The target is a response regulator transcription factor from Actinomycetes, possibly just one domain of it. The site spans helices and neighboring loops, where hydrophobic side chains lie among charged and polar ones.

Target sequence: MLDFRGKKALVIEDDDDIRGLLEIVLSQMGFSVTSLATGRAGLESARSARPDLITLDIGLPDINGVAVLRELRIFHDGKVVMLSARGRQGDIDSAMAAGADAYILKPFRAISLKEELAEIIRR

The starting minibinder has 67 residues: HPNFHFPDDMEYDQALIALFRLLGEMEKRGMSPDEQIEYLREARRATRNRILKGQLQEHIEIVRANQ

A model of the two together, with the target as the first chain:
Amino acid sequence: MLDFRGKKALVIEDDDDIRGLLEIVLSQMGFSVTSLATGRAGLESARSARPDLITLDIGLPDINGVAVLRELRIFHDGKVVMLSARGRQGDIDSAMAAGADAYILKPFRAISLKEELAEIIRR
Amino acid sequence: HPNFHFPDDMEYDQALIALFRLLGEMEKRGMSPDEQIEYLREARRATRNRILKGQLQEHIEIVRANQ
């Protein structure tokens, strides 16, 4: 049983279904979850809430997610997990170089998603 | 007896949402492994969605393997 009560998660994801999925998964892990659909809203929320975990989609409607990550890392030390359908090593390397703690490929698998996230947070 | 309602045309992420809601309910109720298997079988019978059916069967096998 995964229990992250007292921890805060921020989901930055414009796709309604993926955003809803991450809200459910992270809530079941015990997180207090905030979810936002744009990079700008995500940056503003991260400044004030200082979440323990951010899940950040690369394909946001307003700002590239890697650019959001670079802005986050000016002020934010918490865990940031990038989400993307792009599995090219260059894309992964770019996100990790920008300061991501992990890169998870879509589509997610139910059997492993919670444990993948838990492992990243516990590092 | 649970009254399951699943859309027939769910896409992958929608089917995952449905699955995680079922898993959460099983945990909330503290179901034994046998209860979990029967609950998941009932959900599998209640859906025509191919993706969700496959996910439910996969999870049933995981519960069986861990008994």

The structures and binding effects described here may be plausible, but all are computed rather than measured.

Q: Phe20, in the binder's first helix, rests against target Leu21, Val25, Ala110, Leu113 and Lys114. What does F20Y do?

A: It is expected to hurt, and the mutant has no reliable bound position. Tyrosine's hydroxyl probably fits poorly in this largely nonpolar pocket.

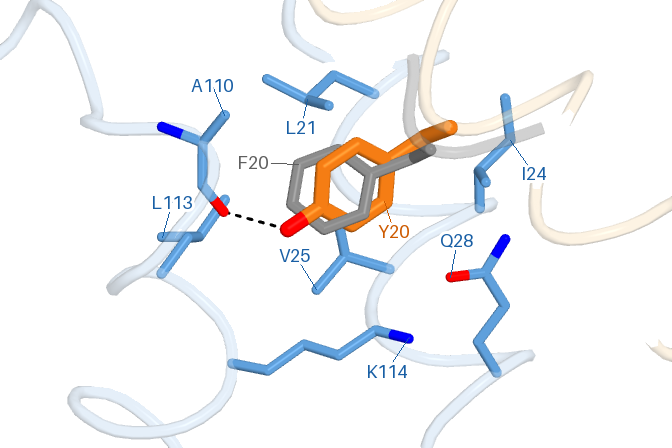
F20Y near target Leu21, Val25 and Leu113, with the old side chain gray, the new one orange and target residues blue. Dashes in these pictures mark polar contacts in a single prediction; the discussion ignores those that don't recur across predictions.

Q: Binder Asp13, also in the first helix, sits near the like charge of target Asp15. What about D13G with F20N?

A: This pair is also expected to hurt, leaving the binder's placement uncertain. Losing the phenyl ring may outweigh any relief from charge repulsion, though the two effects aren't separated.

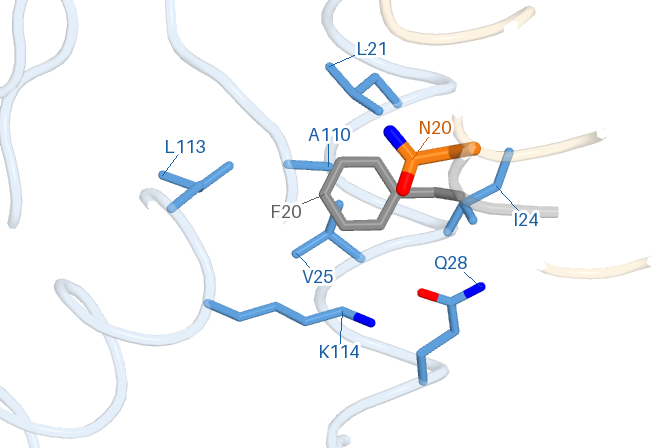
F20N among target Leu21, Val25, Ala110 and Leu113.

Q: Farther along that helix, Gly24 grazes target Gln28 and Glu27 leans on target Met1. How do G24Y and E27M fare together?

A: The expectation is that they hurt. No dependable complex emerges. A tyrosine in place of glycine might crowd the target, but either mutation could be responsible.

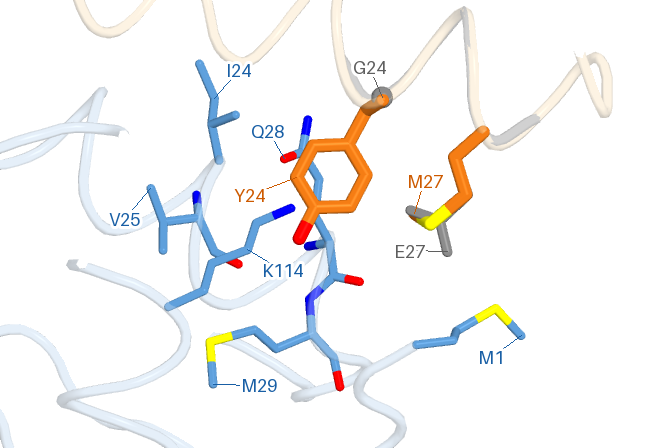
G24Y and E27M overlaid on the earlier pose, near target Met1, Gln28 and Lys114.

Q: What happens with D13T alone, replacing the binder's acid near target Asp15?

A: It is expected to help greatly, and this mutant becomes the best design so far. Thr13 nestles against target Asp17, Ile18 and Leu21. Threonine likely removes the repulsion while offering a methyl group to hydrophobic neighbors.

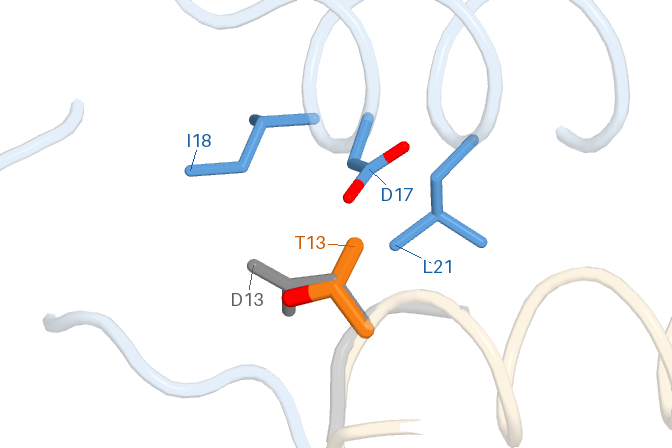
D13T beside target Asp17, Ile18 and Leu21.

Q: With Thr13 kept, binder Phe20 still touches target Leu21, Val25, Ala110 and Lys114. What does F20Q change?

A: Glutamine is expected to hurt badly. The binder cannot be placed with confidence, plausibly because an amide is a poor substitute for a greasy ring.

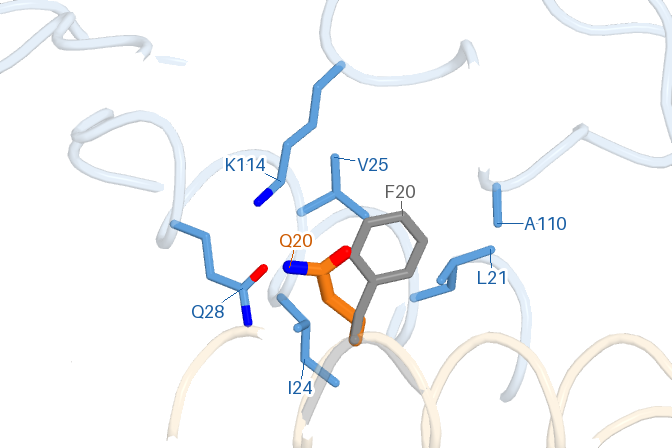
F20Q overlaid on the earlier pose, near target Leu21, Val25 and Ala110.

Q: Binder Glu27 now only brushes target Met1. What about E27I?

A: Little change is expected, so Glu27 stays. Isoleucine just reaches target Lys114, apparently trading one marginal contact for another.

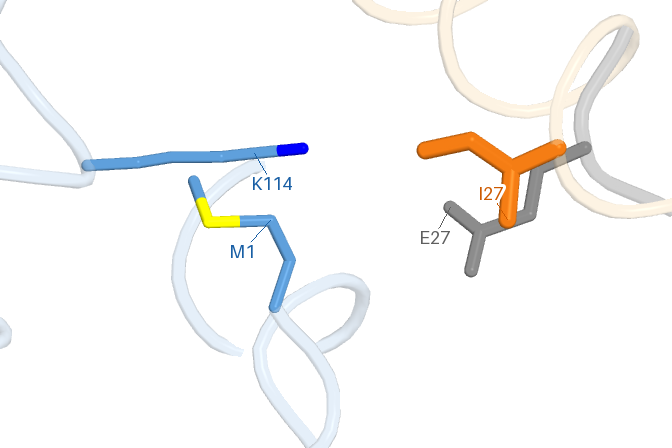
E27I with target Met1 and Lys114.

Q: Binder Glu11, in a loop, has no steady partner, while first-helix Ile17 meets target Asp17 and Leu21. What do E11T and I17M do?

A: Together they are expected to help, and both enter the best design so far. Thr11 skims target Asp17, and Met17 adds target Gly20 and Ile24 to isoleucine's contacts. The gain could reflect methionine's reach, one less negative charge near an acidic patch, or both.

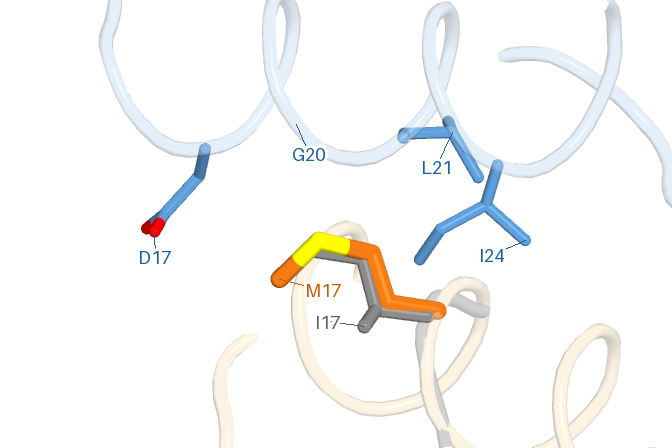
I17M with target Asp17, Gly20, Leu21 and Ile24.

Q: With binder Phe20 in its pocket and Glu27 against target Met1, what comes of F20L plus E27Y?

A: This mutant is expected to hurt binding severely. Tyr27 still meets Met1. Leu20 touches target Leu21, Ile24 and Ala110 but loses Val25 and Lys114, suggesting that hydrophobicity without the ring's shape is insufficient. E27Y may share the blame.

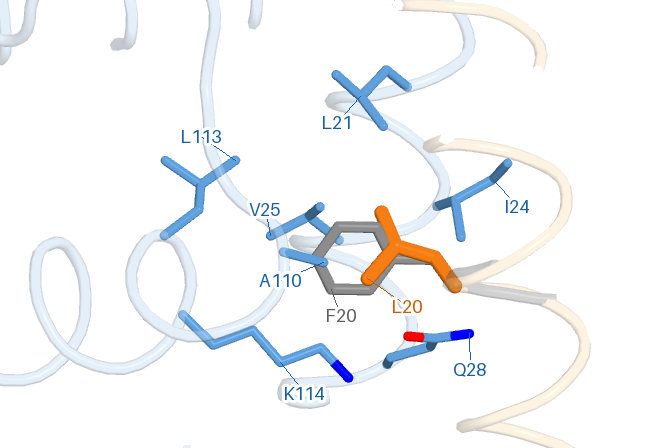
F20L among target Leu21, Ile24, Val25 and Ala110.

Q: Glu58, in the binder's third helix, forms a salt bridge with target Arg109. How does E58Y compare?

A: The swap is expected to hurt. Tyr58 makes only glancing contact with target Arg109 and Ile111, probably too little to repay the lost charge pair.

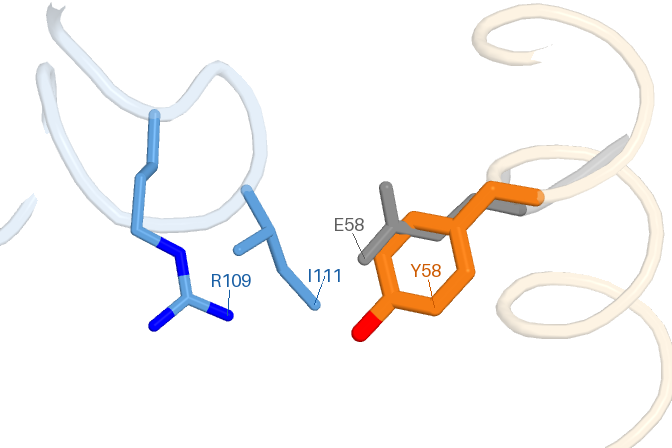
E58Y beside target Arg109 and Ile111.

Q: Binder Gln14, in the first helix, hydrogen-bonds to target Asp17. What if Q14H accompanies E27Y, next to target Met1?

A: They are expected to hurt a great deal. His14 keeps the hydrogen bond and Tyr27 keeps Met1, although binder Met17 loses contact with target Asp17. These small shifts don't explain so large a drop.

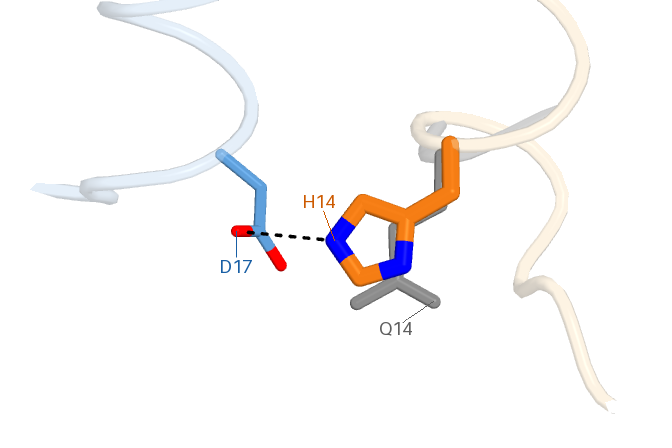
Q14H with target Asp17.

Q: Binder Gln55, in the third helix, makes no lasting target contact. What does Q55L do?

A: It is expected to be neutral and isn't kept. Leucine finds no steady partner either, which likely explains the indifference.

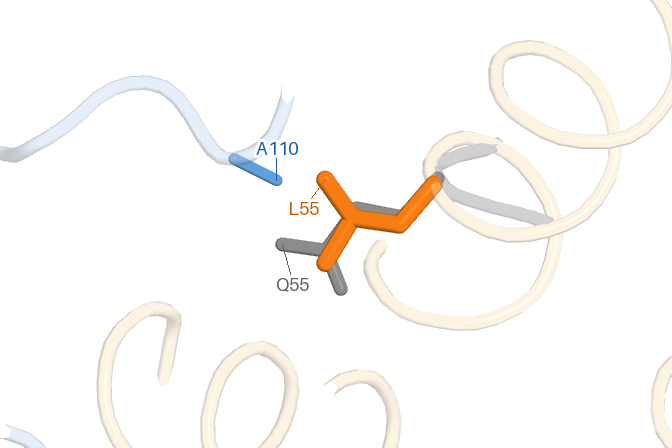
Q55L with target Ala110.

Q: On the same helix, Glu58 pairs with target Arg109 and Ile62 lies against target Ile111. What about E58Q with I62M?

A: Predicted binding hardly moves, and neither mutation is retained. The salt bridge goes, but both new side chains contact Ile111. That packing may compensate, so the bridge doesn't appear indispensable.

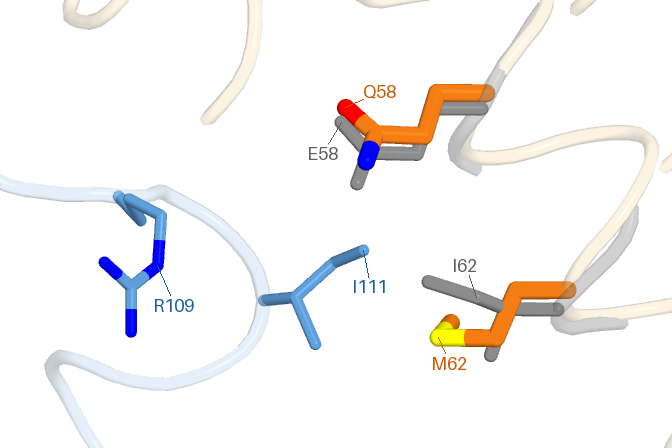
E58Q and I62M near target Arg109 and Ile111.

Q: Q14E alters the binder's hydrogen-bond partner for target Asp17, and F20I alters the residue against target Leu21 and Val25. How do they fare?

A: The combination is expected to hurt sharply, with no trustworthy bound arrangement. Glutamate might repel Asp17, and isoleucine might fill the pocket poorly.

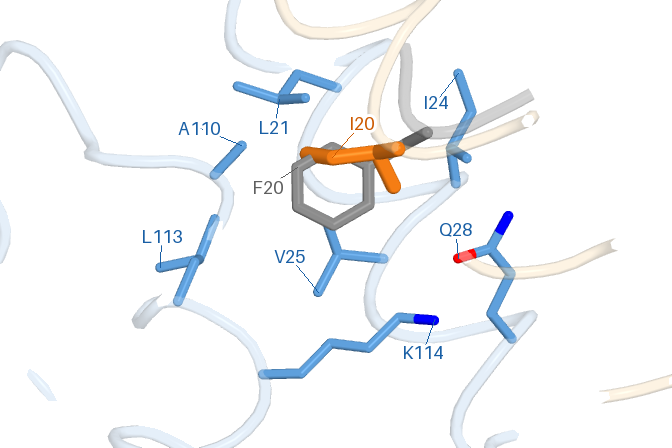
F20I among target Leu21, Val25, Ala110 and Leu113.

Q: Binder Leu16, in the first helix, sits against target Leu21, Phe108 and Ala110. What follows from L16H?

A: This single mutation is expected to hurt heavily. The binder's position becomes uncertain, probably because polar histidine is ill suited to burial among these nonpolar groups.

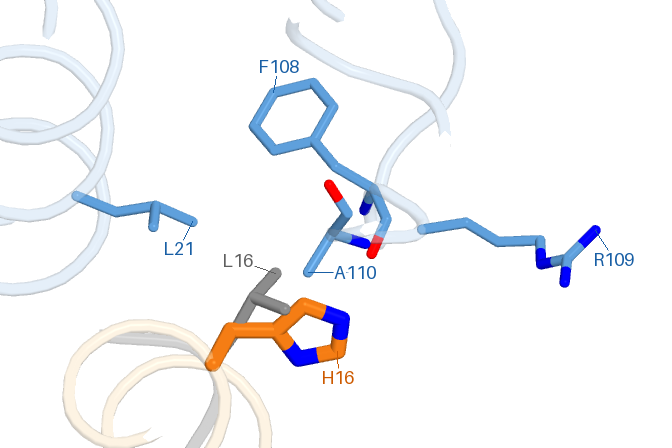
L16H near target Leu21, Phe108 and Ala110.

Q: Binder Thr13 contacts target Asp17, Ile18 and Leu21. What does T13W do?

A: Tryptophan is expected to hurt greatly. It keeps those neighbors and adds target Lys106, Pro107 and Phe108, so the contacts alone don't account for the result. Its bulk may strain the surrounding fit.

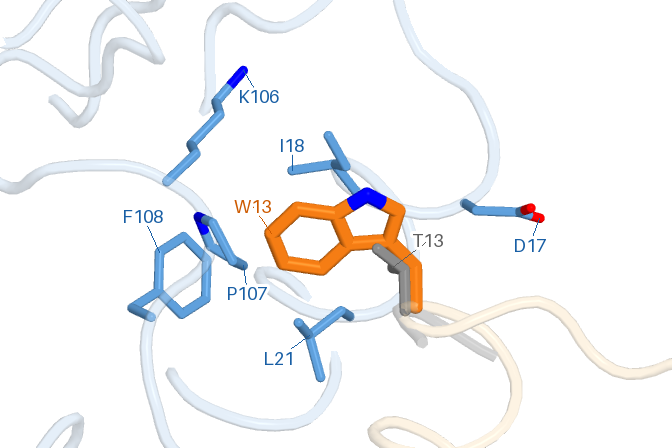
T13W with target Asp17, Ile18, Leu21, Lys106, Pro107 and Phe108.

Q: Binder Gly24 lightly touches target Gln28, and Glu58 bridges to target Arg109. What happens with G24N and E58L?

A: Binding is expected to be badly hurt, and no clear docking emerges. Crowding at position 24 and the lost salt bridge are both possible causes.

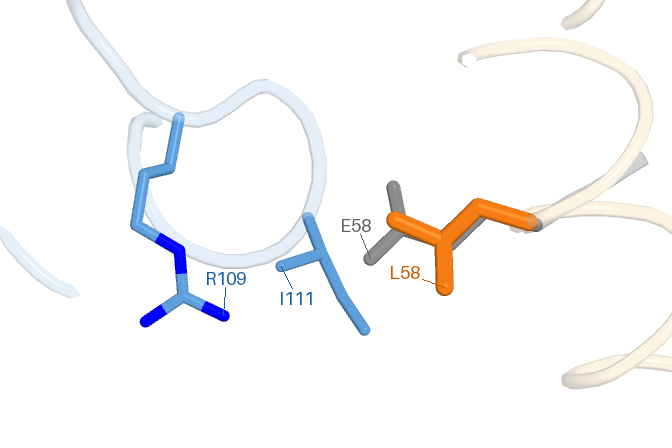
E58L beside target Arg109 and Ile111.

Q: Binder Met17 spans target Asp17, Gly20, Leu21 and Ile24, while Ile62 meets target Ile111. What about M17I with I62H?

A: The pair is expected to help, making a new best design so far. The restored Ile17 contacts just Asp17 and Leu21, His62 keeps Ile111, and binder Leu19 regains contact with target Ala110. A subtle reseating may be the reason, though neither mutation can be credited alone. Methionine's extra reach seems unnecessary here.

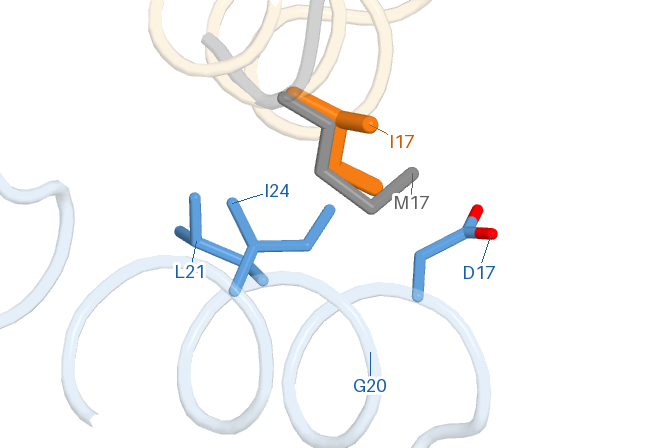
M17I with target Asp17, Gly20, Leu21 and Ile24.

That mutant is the best overall. It differs from the start by E11T, D13T and I62H, and is predicted to bind far better, with a confidently modelled interface.

Its sequence: HPNFHFPDDMTYTQALIALFRLLGEMEKRGMSPDEQIEYLREARRATRNRILKGQLQEHIEHVRANQ

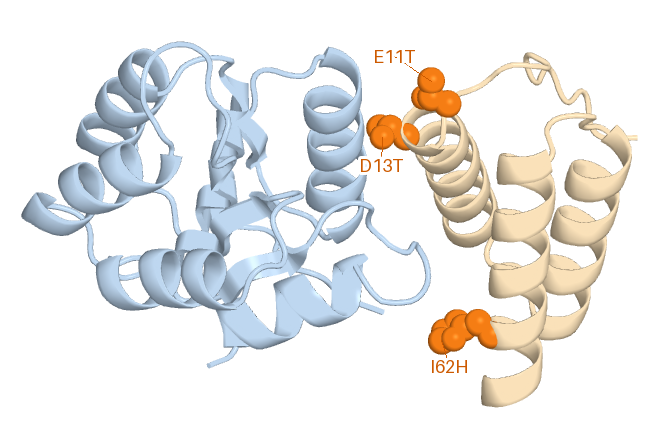
The final complex, with the target pale blue, the binder pale orange and side chains that differ from the start as orange spheres.

For this target, the predictions favor a binder whose first helix presents a closely fitting hydrophobic face. Phe20 occupies the pocket around target Leu21, Val25 and Ala110, with Leu16 nearby and isoleucine or methionine at 17. Position 13 does best as a small, uncharged threonine. Binder Gln14 hydrogen-bonds to target Asp17, and binder Tyr12, never varied, to the backbone of target Phe108. The third helix seems more tolerant, with the favored design pairing Glu58 with target Arg109 and setting His62 against target Ile111.

The predictions argue against replacing binder Phe20, putting polar histidine at 16, or placing an acid or a very bulky ring at 13. Larger residues at 24 and tyrosine at 27 also warrant caution, though they appear only alongside other mutations.